Side chains at the interface of a nanobody and a Lactobacillaceae transposase

The starting design was a 125-residue nanobody (VHH) modelled against a transposase from Lactobacillaceae, whose sequence here may represent a single domain.

Target sequence: MKYDDKLIEEIKKRFTKKKNTLYWVRIAYQRYSKQLNVFFEYAKIGTATHSEQIGRYVESEKERMPELAKRVKTETNVSVELDDFE

Starting nanobody: QVQLVETGGGLVQPGGSLRLSCTASGFTLGYHTMNWVRQAPGKGLEWLSGILGFGDDAYYADSVKGRFTISRDNAKNTLYLQMNSLQPDDTAVYFCAKLRHGGTPAAPLSALGIWGQGTQVTVSS

This is the structural model for those sequences.
């Protein structure tokens, strides 16, 4: 099982679909550490965001992250943002 | 250079419709949560709608829910706001924005982010 499969499992565990609550995954590129950090995030509309790191990838995987984001949406129904990629 | 440019504003009668466009350059619009925000004359900023990155989940302020629809065309790097059943109190400058952090509606709305210059919408007889 690839690290991607584990990430999808972690998203499914956390995606509770509470009323009036938005959920998303954020994949953030950290240029100094050469890491792609993956966060599960949620908030009620108008409130502060809660964030939990659920994964990490190395910089060399950066260019495949758009395809991972599409897979995450397809398999979990959770939307994905790519942060600081450009 | 990173830029957002809104178009499609204008004068419309009450009950009418308009479609606003926001074209992004210098970044991939579909990677990010994008927002529409408006400012009525003499008023503060009011967040209206957001659309999440991959997956395009959309969400709305109560004041526009059912009347406004956010969408985007990633091939054109363009965000849209379809506005129906417009009323005089919808008169405002409309901005698209990439706000810092996530898909939450910004509350409070922050100056930190990428904003367009806005497009004027006037709803009047």
């Amino acid at each position: 099982m690839k690290y991607d499969d584990k990430l999808i499992e972690e998203i499914k565990k956390r995606f509770t679909k509470k009323k009036n609550t938005l959920y998303w995954v954020r994949i953030a590129y950290q240029r100094y550490s050469k890491q792609l950090n993956v966060f599960f995030e949620y908030a009620k509309i108008g409130t502060a965001t809660h964030s939990e790191q659920i994964g990490r990838y190395v910089e060399s995987e950066k260019e495949r992250m758009p395809e991972l984001a599409k897979r995450v949406k397809t398999e979990t129904n959770v939307s994905v943002e790519l942060d600081d990629f450009e | 250079q990173v830029q957002l440019v809104e178009t499609g504003g204008g004068l419309v009668q009450p009950g009418g419709s308009l479609r606003l466009s926001c074209t992004a350059s210098g970044f991939t619009l579909g990677y990010h949560t994008m927002n529409w925000v408006r400012q009525a004359p003499g008023k503060g900023l009011e967040w209206l709608s957001g659309i999440l990155g991959f997956g395009d989940d959309a969400y709305y302020a109560d004041s526009v829910k059912g009347r406004f629809t956010i969408s985007r065309d990633n091939a054109k790097n363009t965000l849209y706001l379809q506005m129906n059943s417009l009323q005089p109190d919808d008169t405002a400058v409309y901005f698209c924005a990439k706000l810092r952090h996530g898909g939450t509606p910004a509350a409070p709305l922050s100056a930190l982010g990428i904003w367009g210059q806005g497009t004027q919408v006037t709803v009047s007889s």

All structures and all effects of mutations were inferred from computational predictions, with nothing measured in the laboratory. Residues are numbered sequentially along each chain, without an antibody numbering scheme.

The nanobody sat along the target's C-terminal strand and tail. In CDR1, T28 hydrogen-bonded to target E86, while Y31 lay against target P66, L82, F85 and E86 and paired its backbone with that of L82. In CDR2, F54 covered a largely nonpolar patch formed by target P66, A69 and K70 on a helix and V80 and L82 on the strand. Nearby, binder D57 formed a salt bridge with target K73 and a hydrogen bond with target S79, and binder L52 and Y59 rested on target S79 and L22, respectively. In CDR3, the backbones of G102 and G103 bonded to target E81, and T104 touched target W24 and hydrogen-bonded to T49.

Each mutant was made from, and compared with, the best design so far, called the template.

1. Y31N with T104G was predicted to bind far more weakly, and the template was kept. Asparagine lacks the broad ring that had covered target P66, L82, F85 and E86, and glycine has no side chain to offer target W24 or T49. The mutant could not be placed reliably on the target, so these explanations were inferred from the old contacts, and either mutation could have been responsible.

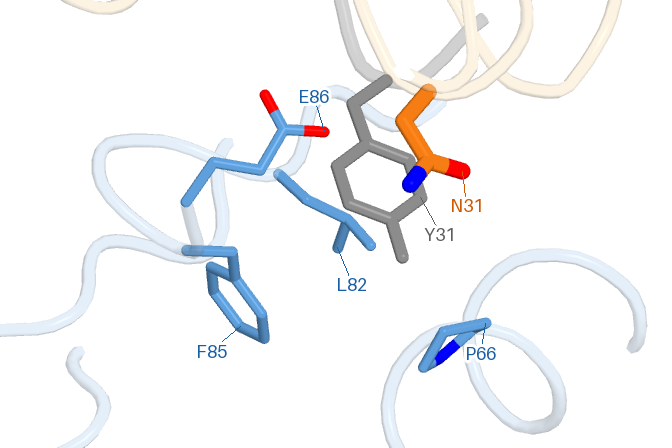
Binder Y31N is shown with target P66, L82, F85 and E86, with the old side chain gray, the new one orange and the target's residues blue. Dashes in these pictures mark polar contacts in a single prediction; only those that persist from model to model count as bonds in the text.

2. F27K and Y31V together gave a large predicted loss. Binder F27 had only grazed target E86, whereas Y31 had been well seated, and a short, branched valine probably could not span the same surface. Lysine at 27 might also have disturbed the shape of CDR1, but no dependable model of the complex emerged to tell these ideas apart.

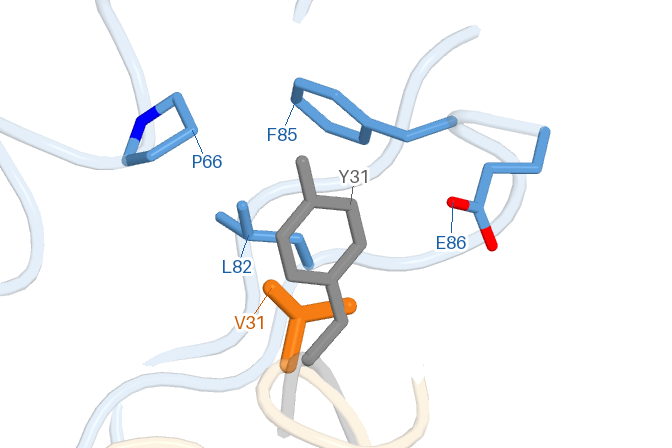
Binder Y31V, laid onto the template's pose, is shown with target P66, L82, F85 and E86.

3. T28D plus Y31L was expected to hurt binding severely, and the nanobody's position became uncertain. Aspartate put a negative charge where threonine had hydrogen-bonded to target E86, inviting repulsion. Leucine kept position 31 hydrophobic, though without the flat face that tyrosine had presented to target P66 and L82.

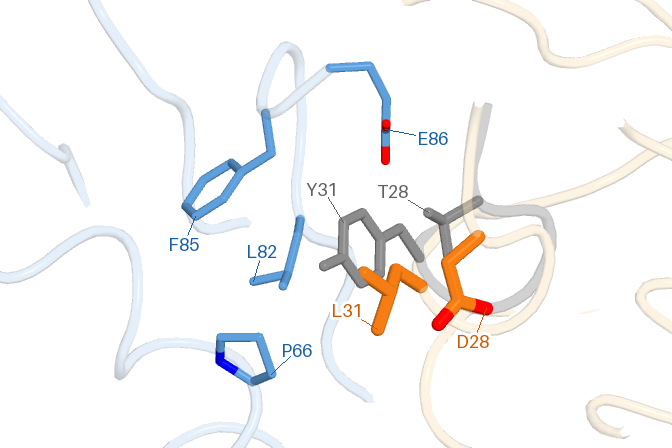
Binder Y31L and T28D appear beside target P66, L82, F85 and E86.

4. The mutant carrying G55K and T104A was predicted to bind much more weakly, with no clear docking arrangement. Binder G55 had sat just within reach of target K73 and S79, so a lysine there could have brought both crowding and a like charge. Alanine at 104 removed the hydroxyl available to target T49 and offered less surface to target W24.

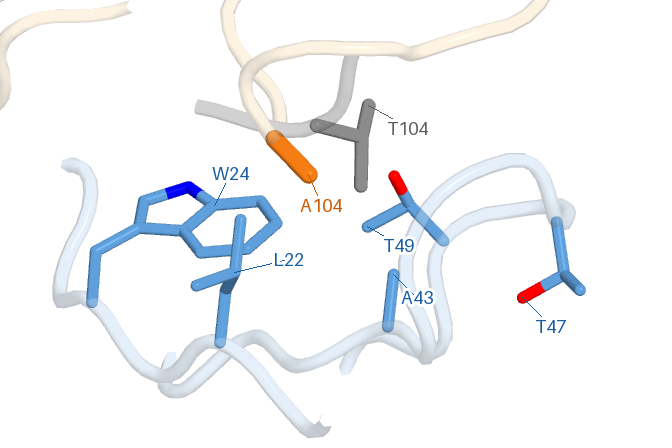
Binder T104A is shown among target L22, W24, A43, T47 and T49.

5. Combining Y31K with D57Q led to a large predicted loss. Lysine replaced a rigid ring with a flexible, charged chain beside target P66 and L82. Glutamine can still hydrogen-bond, but being neutral it could not reproduce the salt bridge to target K73. Both were plausible costs, although the new contacts could not be modelled with confidence.

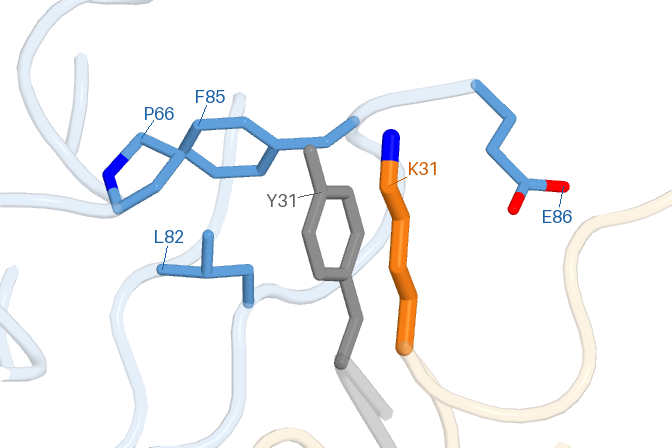
Binder Y31K is drawn with target P66, L82, F85 and E86.

6. For F27E with G102K, the prediction was far weaker binding and no settled placement. Glutamate added negative charge near target E86. Lysine might seem a natural partner for target E81, but binder G102 had bonded to that residue through its backbone. Glycine permits backbone angles that other residues resist, so replacing it may have distorted the loop.

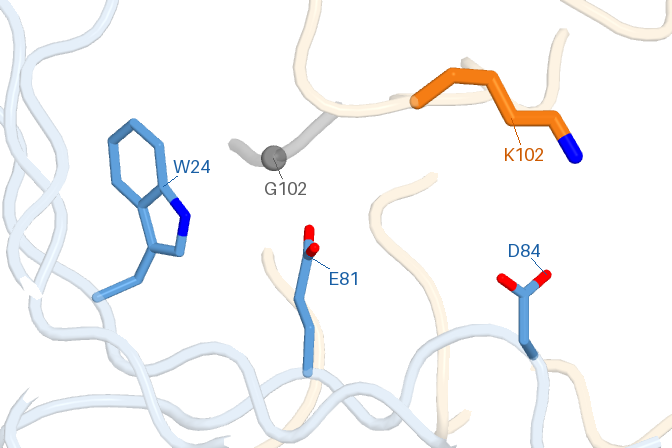
Binder G102K, overlaid on the template's pose, appears with target W24, E81 and D84.

7. G55R and D57G were expected to hurt a great deal. The pair removed the carboxylate that had engaged target K73 and S79 and introduced a positive charge close by. An attraction to that lysine may thus have become a repulsion, though the modelled complex was too uncertain to show it.

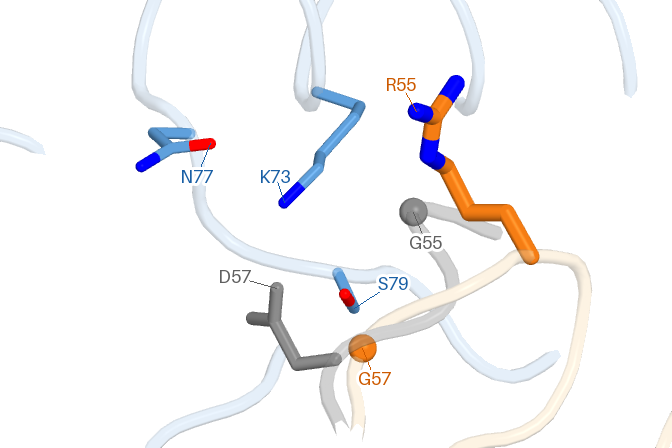
Binder D57G and G55R are shown near target K73, N77 and S79.

8. G55N with Y59R produced a large predicted loss and no trustworthy set of new contacts. Arginine was probably a poorer neighbour for target L22 than tyrosine had been. Asparagine is uncharged, so any harm at binder position 55 more likely involved space or backbone shape, an explanation that would also fit the lysine and arginine tried there.

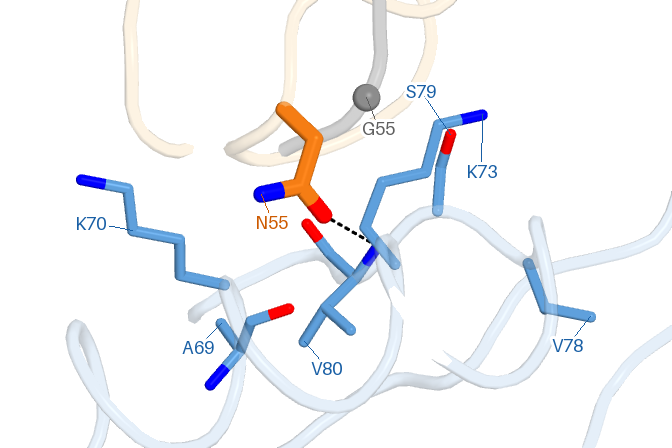
Binder G55N is shown with target A69, K70, K73, V78, S79 and V80.

9. F54Q and T104V left predicted binding about unchanged, and neither was carried forward. Binder Q54 still touched target A69 and V80 but gave up P66, K70 and L82, along with the backbone hydrogen bonds to S79 and V80. Binder V104 traded target W24 and T49 for the hydrophobic L22 and I45. That new packing may have offset the losses, or the F54 ring may have mattered less than its contacts suggested.

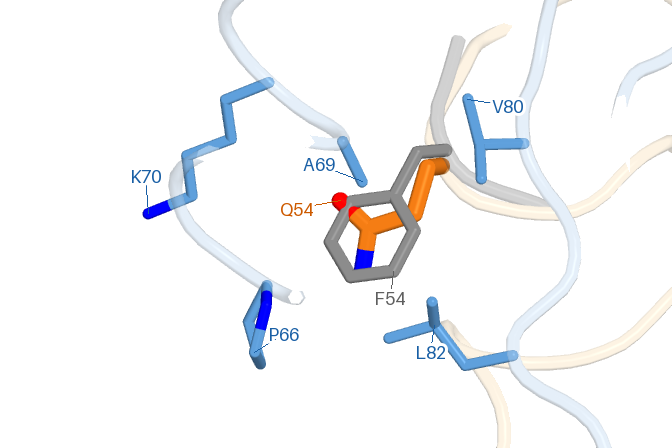
Binder F54Q appears with target P66, A69, K70, V80 and L82.

10. With T33E and D57F, the nanobody was predicted to bind far more weakly, leaving the starting design as the template. Binder T33 had lightly brushed target E81, so glutamate risked bringing two acids together. Phenylalanine at 57 could supply neither the salt bridge to target K73 nor the side-chain hydrogen bond to S79. No reliable bound structure was available to check either inference.

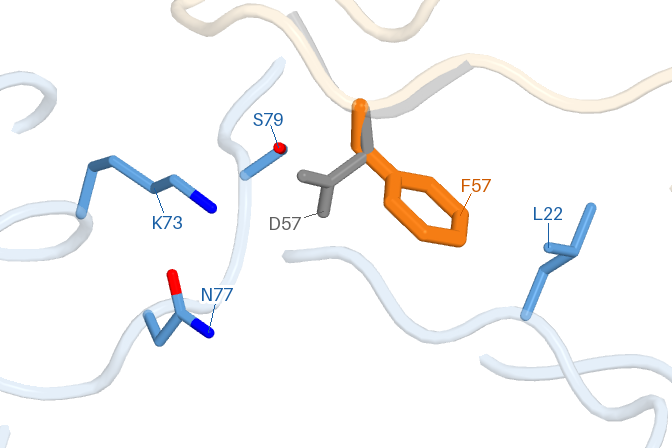
Binder D57F, placed on the template's pose, is drawn with target L22, K73, N77 and S79.

11. Y31F with G103M was predicted to bind far more tightly, and this mutant became the template. Binder F31 kept all of tyrosine's contacts, suggesting that the hydroxyl was dispensable. M103 lost the backbone bond to target E81 and found no stable partner. Elsewhere, binder L52 gained packing against target L22, and D57 added packing and a backbone hydrogen bond with target S79. The contacts at the mutated positions did not explain the gain, which may have reflected a change in seating.

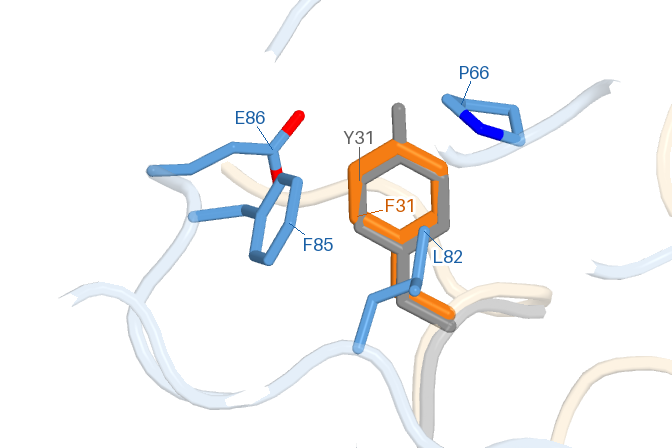
Binder Y31F is shown against target P66, L82, F85 and E86.

12. H101S and M103G brought a predicted gain, and both entered the template. Binder H101 had hydrogen-bonded to target D83 and leaned on D84, whereas the smaller serine hydrogen-bonded to D84. The restored G103 bonded through its backbone to target R26. Binder D57 lost its recently added contacts, and P108 left target I45. Smaller residues may have let CDR3 fit this polar surface better, though the two mutations' shares could not be separated.

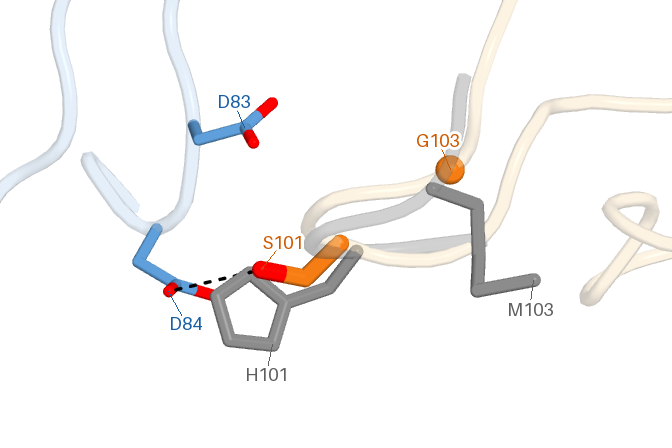
Binder H101S and M103G are drawn with target D83 and D84.

13. F31Y plus T104S was expected to help, and the pair was carried forward. Binder Y31 retained target P66, L82 and E86 but no longer touched F85, while S104 preserved the hydrogen bond to target T49. Binder A106 settled against target A43, and F54 lost its backbone pairing with target V80. Dropping threonine's methyl group while keeping its hydroxyl may have eased the fit of CDR3, but tyrosine could also have contributed.

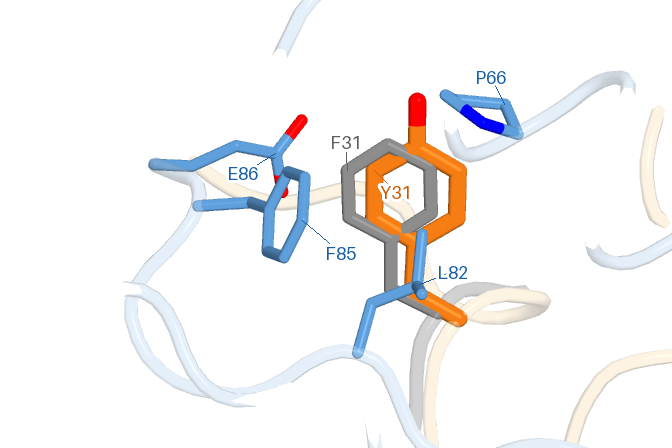
Binder F31Y appears beside target P66, L82, F85 and E86.

14. T28R with S101N was predicted to bind more weakly, so the template stood. Arginine exchanged threonine's side-chain hydrogen bond to target E86 for a salt bridge and packing. Asparagine kept a hydrogen bond to target D84 and pressed against D83 and D84. Binder Y31 and F54 even recovered their contacts with target F85 and V80, respectively. The contacts did not account for the loss, although immobilizing larger polar side chains and stripping their water can cost more than new bonds repay.

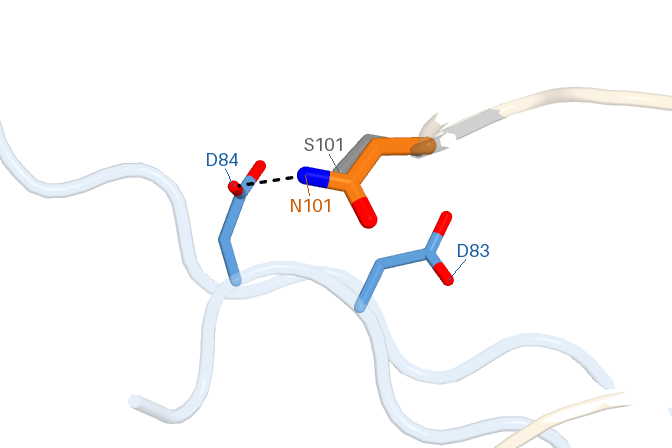
Binder S101N is shown with target D83 and D84.

15. A106S and P108G made little difference to predicted binding and were not kept. Binder S106 lost alanine's packing on target A43 but held the backbone pairing with target G46. Neither proline nor glycine at 108 had a lasting contact with the target. This stretch of CDR3 seemed tolerant, perhaps because its backbone bond survived.

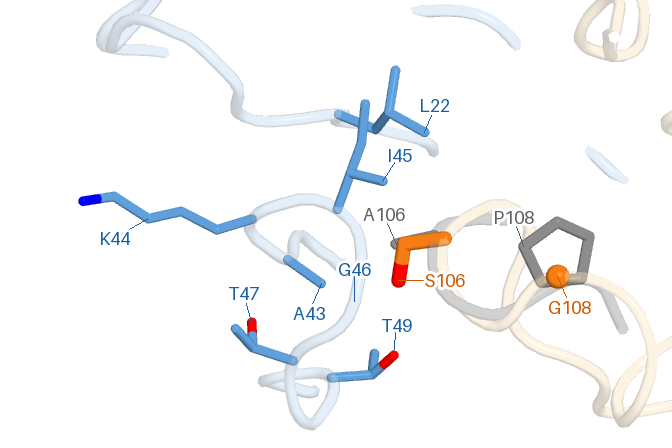
Binder A106S and P108G are shown with target L22, A43, K44, I45, G46, T47 and T49.

16. Y31H with G53I resulted in a large predicted loss, and the template was retained. Histidine hydrogen-bonded to target E86 but gave up tyrosine's packing and its backbone pairing with target L82. Isoleucine kept the backbone bond to target S79 and touched E81, but lost glycine's pairing with target V80. Binder T28 also lost its bonds to target E86, and T33 its backbone bond to target E81. New contacts from binder H32, W47 and F54 to target E86, I45 and K73, respectively, apparently could not compensate for a loosened hold along the strand.

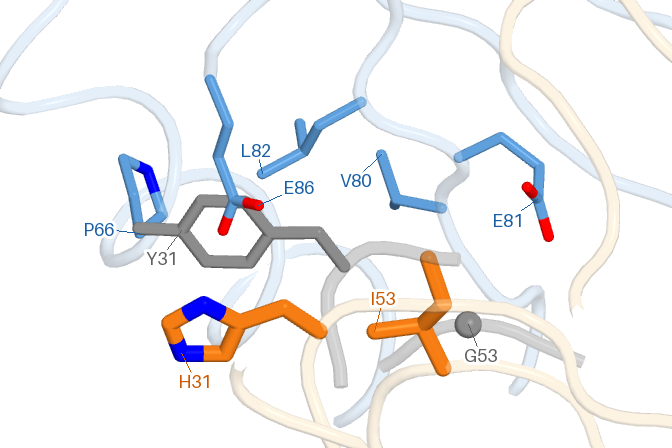
Binder Y31H and G53I are drawn with target P66, V80, E81, L82 and E86.

The best design overall was mutant 13, which had a confidently modelled interface and was predicted to bind far more tightly than the start. Because positions 31 and 103 had returned to their starting residues, H101S and T104S together made up the entire difference.

Final nanobody: QVQLVETGGGLVQPGGSLRLSCTASGFTLGYHTMNWVRQAPGKGLEWLSGILGFGDDAYYADSVKGRFTISRDNAKNTLYLQMNSLQPDDTAVYFCAKLRSGGSPAAPLSALGIWGQGTQVTVSS

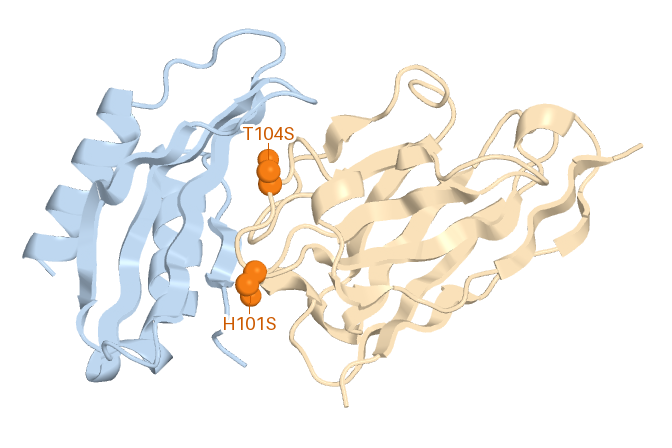
The whole final complex is shown with the target pale blue, the binder pale orange and the side chains that differ from the start as orange spheres.

Against this target, the predictions favored a binder that followed the stretch from target S79 to E86 with backbone hydrogen bonds, supplied by binder T28, Y31, T33, G53 and G102. They favored tyrosine or phenylalanine at binder position 31 over target P66 and L82, and aspartate at 57 opposite target K73. Binder F54 covered the patch between helix and strand, although glutamine was tolerated alongside T104V, and L52 and Y59 gave target L22 hydrophobic partners. In CDR3, the preferred combination was small hydroxyl side chains at 101 and 104, facing target D84 and T49, with P105 on target W24 and the backbone of 106 paired with target G46.

The predictions disfavored mutants with the other residues tried at 31, without the aspartate at 57, with side chains added at binder G53, G55 or G102, or with new acids near target E81 and E86. Each of those mutations came with a second one, so these warnings rest on patterns across pairs. Larger polar residues at 28 and 101 were also disfavored together, despite making additional contacts.